# A helical minibinder for a Bacillus heptose bisphosphate phosphatase

The starting design is a 73-residue minibinder built around two helices, and it has no well-defined position on its target, D-glycero-alpha-D-manno-heptose-1,7-bisphosphate 7-phosphatase from Bacillus. Every structure and effect described here comes from computational prediction rather than measurement.

Target sequence: MLVSGLQKFVIQLNKDKEKRHYVYAFFLWLNKLGLKVFLYTNQTKIGRGYFTEKELLKGFQKMQQILKDEDVYIDGMYYCPHNSSCDCQKPNIGLLLKATEEHDLCLKDCFLIGDTGSTDMIAAERANMKKILVRTGWGESSLTKYRNLWIETAPDYIAENLLDAVCWIEENFKT

Starting binder: NKEELKKEEKKLKRMLEIVPAILDVLRKMKKAIKGNKKYKEKQKTLKRKIRTNLEILIKLMKEKSKVRRRINA

Predicted complex (target, then binder):
């Protein structure tokens, strides 16, 4: 199972105490289901020179330690550092293909959770994944103001938040 | 029957404001005694209470998701 756009929740753990507990609950629920969990993110600020890949990886290590202190975990992170044409920047699916090779995944059996139609939902469509749009983050604007940027597809489920998305995954997780 | 479902959702939303506040208090207490051998048993108790409240949060969100879907059905 791949989670896109979750990088904002990690940043919010450092800034918004109330939302951190929902993030811990989200990962706990996924871990109890036995699903592999990956972050999947565009990091164009690296290509624009605002920070380095080293700084991103240090932040990810800090996030993993915070989650470990709560007895929850993430299996990995896939990111695109580019600000220009590449095969890995969403909605291109190069990172999803890399994840399948490295972790022996079948994308047809995976879920993509995201908040952005023009990147996350199009990438999931191209990769033939089940796709969930959350209304939190950029999700409401993706469904309204920016719906015209991803007309060719629709989410399999529109979730109120990350926990609602996991509830839907639990009901639709193959047995 | 939507009015009854909306009342239930409202109750769940109120509980979903309370549990994070409890978790914040528990984590502050755990941080305050971190590494102090004098409080080793209290550290274990706080860890269990935090885990229990996270599981309560999961249950509440699951119930809310089911209620919201029934409202929208």
């Amino acid at each position: 199972m791949l989670v896109s756009g979750l990088q904002k929740f990690v940043i919010q753990l450092n800034k918004d105490k109330e939302k951190r507990h929902y993030v811990y609950a989200f990962f706990l629920w996924l871990n109890k289901l036995g699903l592999k969990v990956f972050l999947y993110t565009n990091q164009t600020k690296i290509g624009r020179g605002y920070f380095t890949e080293k700084e991103l990886l240090k932040g990810f290590q800090k996030m993993q330690q915070i989650l470990k202190d709560e007895d929850v975990y993430i299996d990995g992170m896939y990111y695109c550092p580019h600000n220009s044409s590449c095969d890995c920047q969403k909605p291109n699916i190069g990172l999803l293909l890399k994840a399948t090779e490295e972790h022996d995944l079948c994308l047809k059996d995976c879920f993509l959770i995201g908040d952005t139609g023009s990147t996350d939902m199009i990438a999931a469509e191209r990769a033939n994944m089940k796709k969930i749009l959350v209304r939190t983050g950029w999700g409401e604007s993706s469904l309204t103001k920016y719906r015209n940027l991803w007309i060719e597809t629709a989410p399999d489920y529109i979730a109120e938040n990350l926990l609602d998305a996991v509830c839907w995954i639990e009901e639709n997780f193959k047995t | 029957n939507k009015e009854e479902l909306k009342k239930e959702e409202k109750k769940l939303k109120r509980m979903l404001e309370i549990v994070p506040a409890i978790l914040d208090v528990l984590r502050k207490m755990k941080k305050a005694i971190k590494g102090n051998k004098k409080y080793k048993e209290k550290q274990k108790t706080l860890k269990r209470k935090i885990r229990t409240n996270l599981e309560i949060l999961i249950k509440l969100m699951k119930e809310k998701s089911k209620v919201r879907r029934r409202i929208n059905a």

Each step substitutes binder residues in the current lead, the best design so far, and is judged against it.

## R69F

R69F, in the binder's second helix, is predicted to be deleterious. It trades a flexible positive side chain for an aromatic ring, but neither version docks reliably, so there are no contacts to explain the decline. The starting design remains the lead.

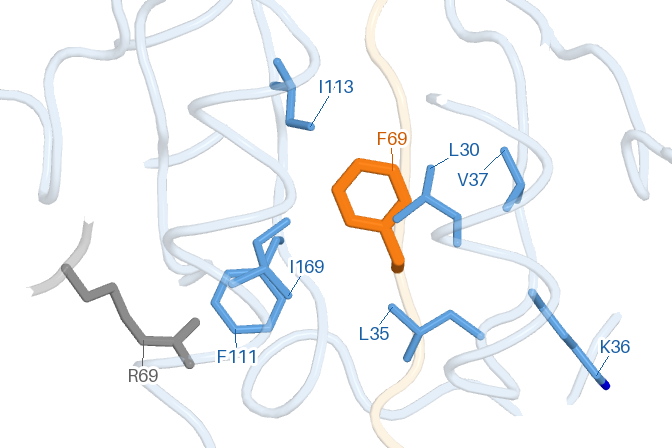
R69F near target L30, V37 and I169, with the old binder laid onto the new pose; in close-ups the old side chain is gray, the new one orange and target residues blue. Each close-up shows one of several predicted models, with close polar atoms joined by dashes; the text goes by what most predictions agree on, which may be fewer bonds.

## P20N

With P20N, in the first helix, the design is predicted to bind far better. A defined pose appears, in which the asparagine hydrogen bonds to target Y22 and rests against it. Proline lacks a backbone NH and tends to bend helices, so the gain may come from a more regular helix as well as the new polar contact. This becomes the current lead.

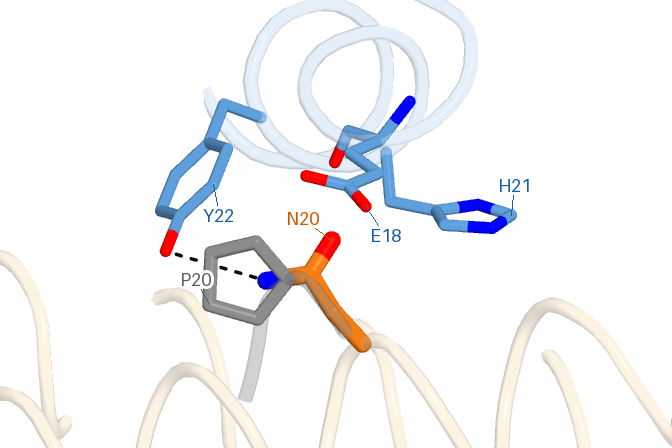
P20N beside target E18, H21 and Y22.

## I50L

I50L, in the second helix, is predicted to destabilize the complex severely. The isoleucine only grazes target E70, yet with leucine the binder loses its defined pose. So small a contact does not explain the loss, which may mean that the docking is fragile at this stage. The lead keeps I50.

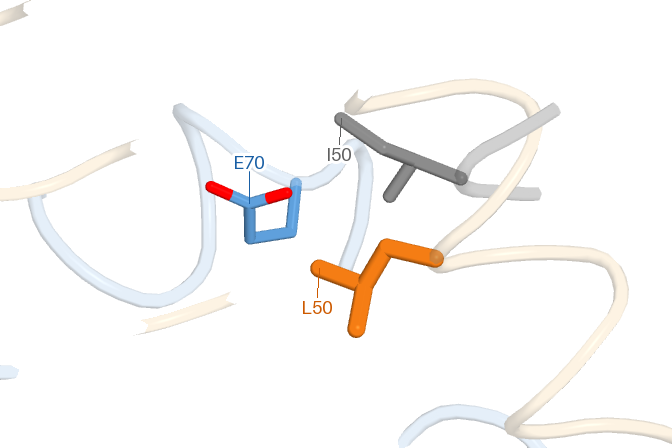
I50L beside target E70.

## D24L and K47T

Together, D24L and K47T are predicted to be neutral. In the first helix, leucine replaces a hydrogen bond to target H21 with packing on target E18 and H21. In the second, threonine gives up the lysine's salt bridge to target D71 and finds no lasting partner. Binder N20 shifts its hydrogen bond from target Y22 to H21, and binder R27 loses a salt bridge to target E70. Gains and losses may cancel, or these contacts may count for little. Neither substitution is kept.

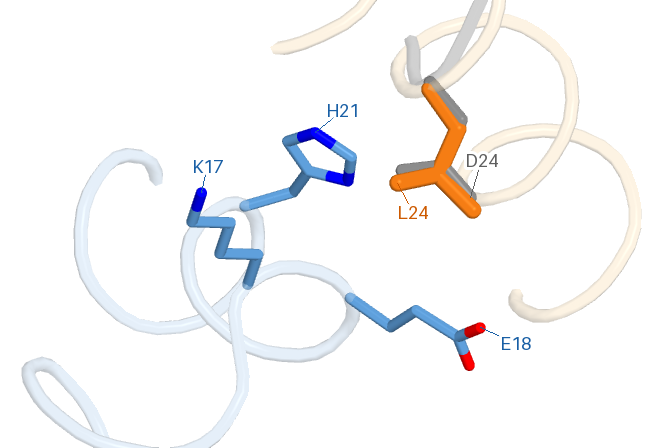
D24L near target K17, E18 and H21.

## A21D

The A21D variant is expected to be a stronger binder. Neither side chain at this first-helix position touches the target consistently, so the effect is presumably indirect. Nearby, binder N20 gains packing on target E18, and binder D24 on target K17, suggesting a small adjustment in how the helix sits. A21D joins the lead.

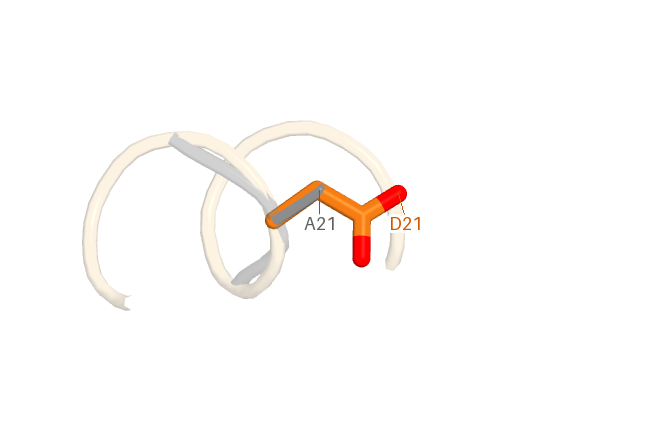
A21D, with the old binder laid onto the new pose and no target residue close enough to be drawn.

## M61L and S65I

M61L and S65I, one turn apart in the second helix, are predicted to stabilize the complex greatly. Leucine keeps the methionine's contact with target L163 and adds target Y22. Serine 65 hydrogen bonds to target D164 and touches C167, whereas isoleucine drops that bond and packs across target W29, L163, D164 and C167. Farther up the helix, binder R51 gains hydrogen bonds to the target backbone at E70 and D71.

Better coverage of a largely hydrophobic patch is a likely explanation, though the credit cannot be divided between the substitutions. Both are carried forward.

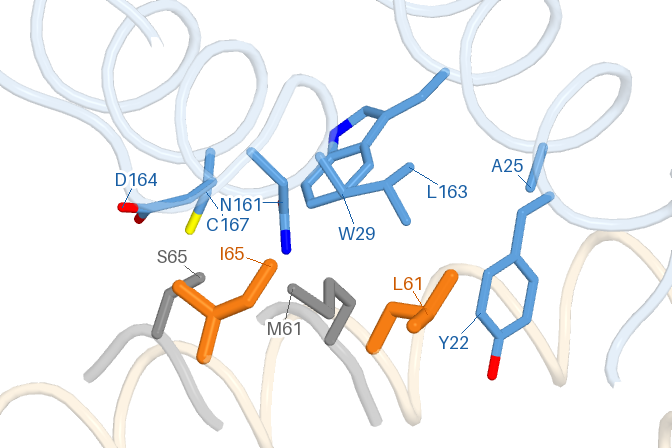
M61L and S65I among target Y22, W29, L163, D164 and C167.

## R27F and K62R

The pair R27F and K62R is predicted to be beneficial. In the first helix, phenylalanine gives up the arginine's hydrogen bond to target Y24 and salt bridge to target E70. It still packs on target H21 and Y24 and now also on R20 and E70. In the second helix, arginine 62 does what lysine did, lying on target W29 and pairing with target E170. The contacts change more at position 27, but that does not show which substitution is responsible. The lead takes both.

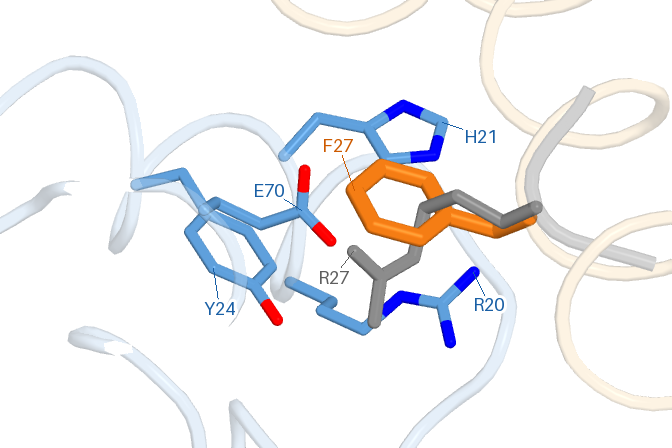
R27F among target R20, H21, Y24 and E70.

## E55Q and R62F

Combining E55Q and R62F in the second helix is predicted to be very harmful. Glutamine loses the glutamate's salt bridge to target K32 and only brushes K32 and L28. Phenylalanine 62 packs on target W29, C167, E170 and E171, but cannot keep the salt bridge to E170. It touches more residues than arginine while placing a nonpolar ring beside two acids. Losing the charge pairs plausibly outweighs the added packing, although either substitution could dominate. The lead retains E55 and R62.

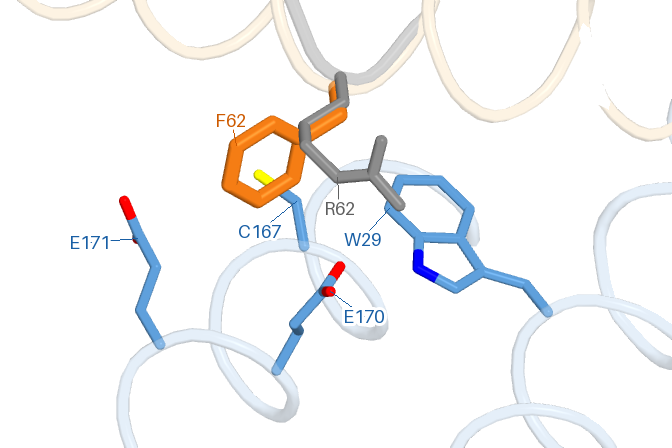
R62F against target W29, C167, E170 and E171.

## L61Y

With L61Y the design is predicted to bind worse. Tyrosine keeps the packing on target Y22 and L163 and even adds a hydrogen bond to target N161. However, binder I65 loses contact with target W29, and binder R69 loses a hydrogen bond to the backbone of target D164. The large, polar-tipped ring may fit this hydrophobic site less well than leucine, which stays.

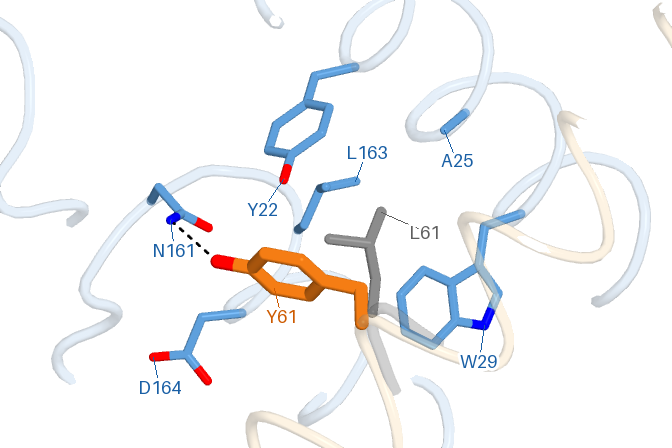
L61Y near target Y22, W29, N161 and L163.

## D24P

D24P is predicted to be harmless, with no gain either. The aspartate now only skims target D16, K17 and H21, and proline packs on H21. Neighboring contacts reshuffle, with binder N20 trading its packing on target E18 for H21 and Y22. Since even a helix-disrupting residue is tolerated, position 24 seems to contribute little. The lead keeps D24.

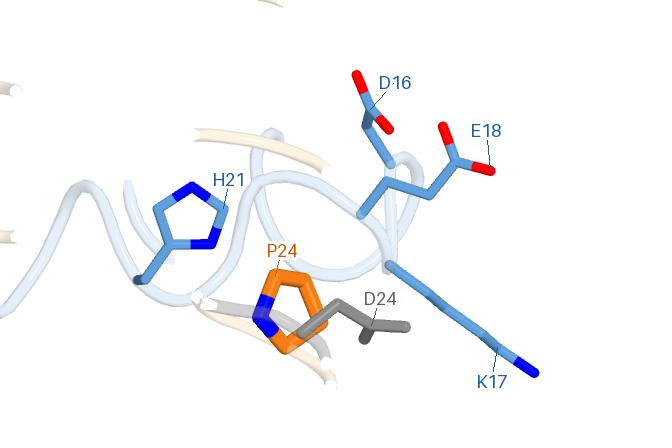
D24P near target D16, K17, E18 and H21.

## L61I

The predicted effect of L61I is neutral. Isoleucine packs on target Y22 and L163 just as leucine does. Binder I65 loses contact with target W29 and L163, and binder R69 loses its hydrogen bond to the target D164 backbone. The W29 and D164 losses also occur with tyrosine, so they alone cannot explain that variant's decline, and side-chain size or polarity is the likelier cause. L61 is retained.

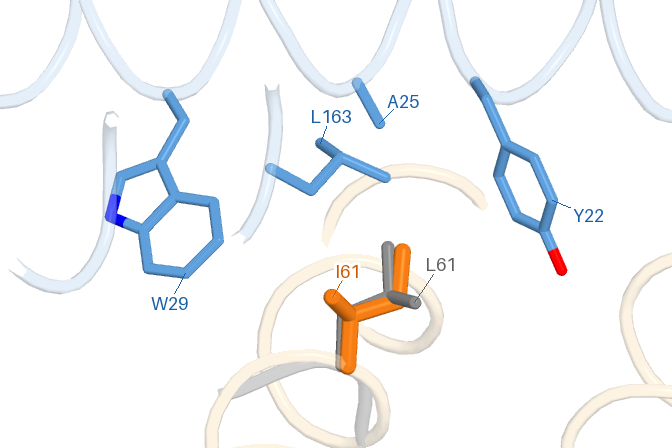
L61I near target Y22, A25, W29 and L163.

## I58W

I58W, in the middle of the second helix, is expected to give a much weaker binder. Both side chains pack on target A25, L28 and W29, so the extra bulk reaches no new partner. Meanwhile, binder R51 comes close to the like charge of target K32, binder N20 loses its hydrogen bond to target Y22, and binder F27 leaves target R20. Tryptophan is probably too large for the site and shifts the whole binder. I58 stays.

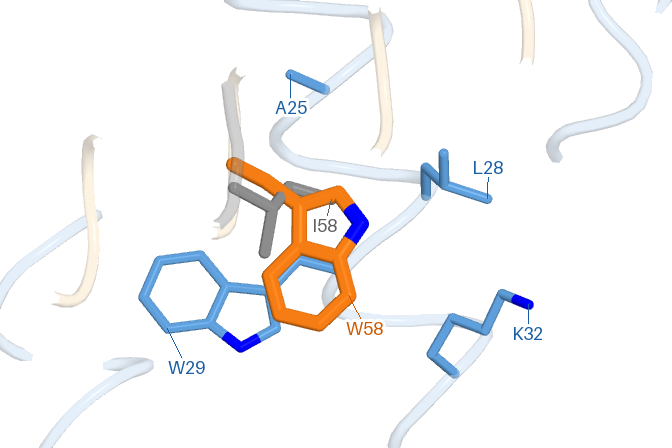
I58W against target A25, L28, W29 and K32.

## R62A and I65L

R62A with I65L is predicted to be strongly deleterious. Alanine still touches target W29 but loses the salt bridge to target E170. Leucine 65 keeps target L163 and D164 while losing W29 and C167, and binder R69 loses its hydrogen bond to the target D164 backbone. Both variants that remove the positive charge at position 62 fare badly, which suggests that it matters, but each carries a second substitution. Here, poorer packing at 65 could also be responsible. The lead is unchanged.

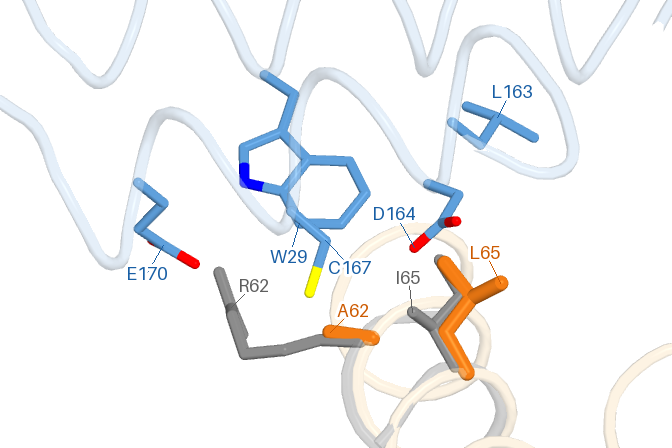
R62A and I65L near target W29, L163, D164, C167 and E170.

## L23Y

L23Y, in the first helix, is predicted to destabilize the complex. Tyrosine packs on target H21 as leucine does, but binder F27, one turn away, loses contact with target H21 and Y24. Binder R51 also approaches the positive target K32. The larger ring may crowd its neighbor and disturb the seating of the helices. The lead keeps L23.

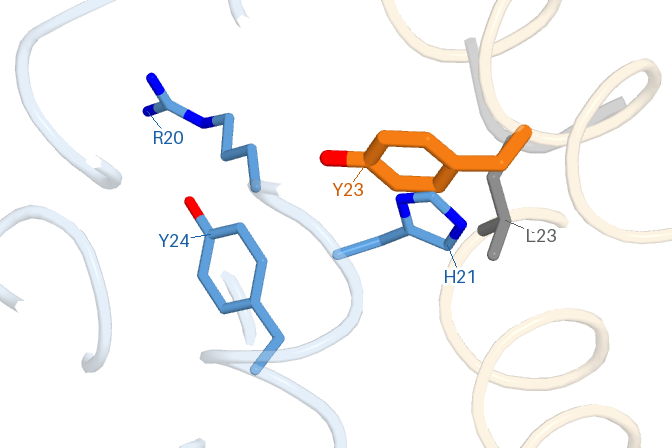
L23Y near target R20, H21 and Y24.

## I50A

I50A is predicted to make little difference. Isoleucine packs on target E70 in the current lead, and alanine scarcely reaches it, while binder K34 gains a salt bridge to target D69. The packing appears dispensable, or is offset by the new charge pair. The earlier collapse with leucine arose in a different lead and need not mean that this position requires isoleucine. I50A is not adopted.

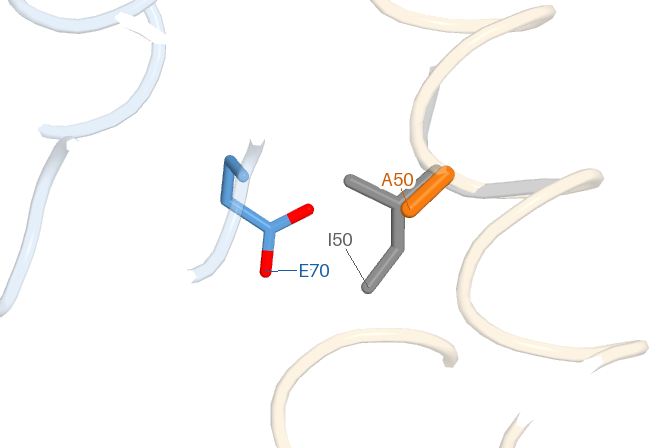
I50A beside target E70.

## K47Q and L57F

With K47Q and L57F, both in the second helix, the design is predicted to bind about as well as before. Glutamine loses the salt bridge to target D71. Phenylalanine keeps the leucine's packing on target H21 and Y22 and adds A25, while binder N20 loses its hydrogen bond to target Y22. This is the second pair to remove K47 without a net cost, which suggests that its salt bridge is secondary. Neither substitution is carried forward.

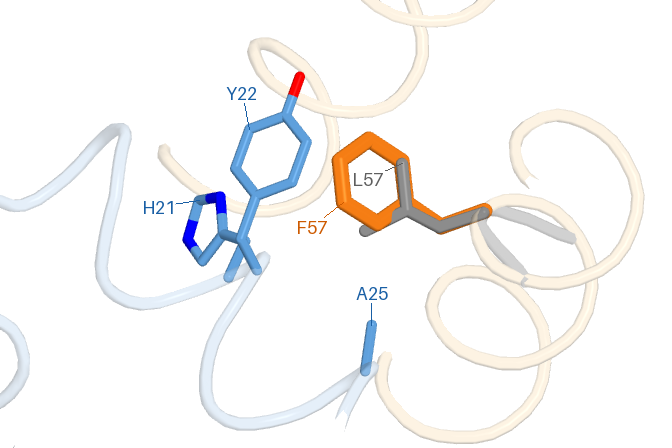
L57F against target H21, Y22 and A25.

## F27L

F27L is predicted to be neutral. Of the ring's contacts with target R20, H21, Y24 and E70, leucine keeps only R20, and binder D24 gains a salt bridge to that same arginine. Either the new pair compensates or the broad aromatic packing is worth less than it looks. In both cases, a ring is not required here. The lead keeps F27.

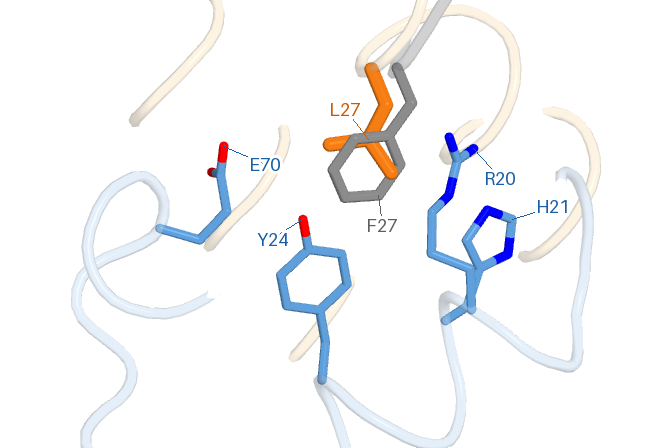
F27L near target R20, H21, Y24 and E70.

## The final design

The best design overall carries P20N, A21D, R27F, M61L, K62R and S65I. It is predicted to bind far better than the starting design, and its modelled interface is well defined.

Final binder: NKEELKKEEKKLKRMLEIVNDILDVLFKMKKAIKGNKKYKEKQKTLKRKIRTNLEILIKLLREKIKVRRRINA

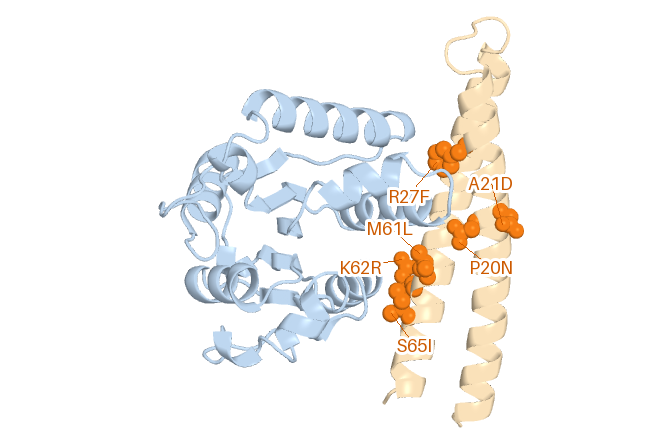
The final complex, with the target pale blue, the binder pale orange and side chains that differ from the start as orange spheres.

## What this target wants from a binder

The predictions favor a stripe of medium-sized aliphatic side chains along the binder's second helix. Binder L54, L57, I58, L61 and I65 cover the target helix from H21 to W29 and extend to target L163 and C167. Position 58 prefers isoleucine to tryptophan, and position 61 accepts leucine or isoleucine but disfavors tyrosine. Isoleucine is the best-supported choice at 65, although it is only tested in paired substitutions.

Around this stripe, the predictions favor complementary charges: an acid at binder 55 facing target K32, and a long basic side chain at binder 62 lying across target W29 to reach E170. The evidence for both also comes from paired changes. Binder R51 hydrogen bonds to the target backbone at E70 and D71, and binder R69 pairs with target D164 and E171, though neither is varied in a docked design.

On the first helix, the favored residues are asparagine at 20, which hydrogen bonds to target E18, H21 and Y22, aspartate at 21, and leucine at 23. Binder positions 24, 27, 47 and 57 appear more forgiving, as does 50 for alanine in the final design.

The changes to avoid are proline at binder 20, bulky rings at 23, 58 and 61, and probably the loss of charge at 55 or 62. On this surface, the predictions favor side chains that fit without displacing their neighbors over those that simply touch more of the target.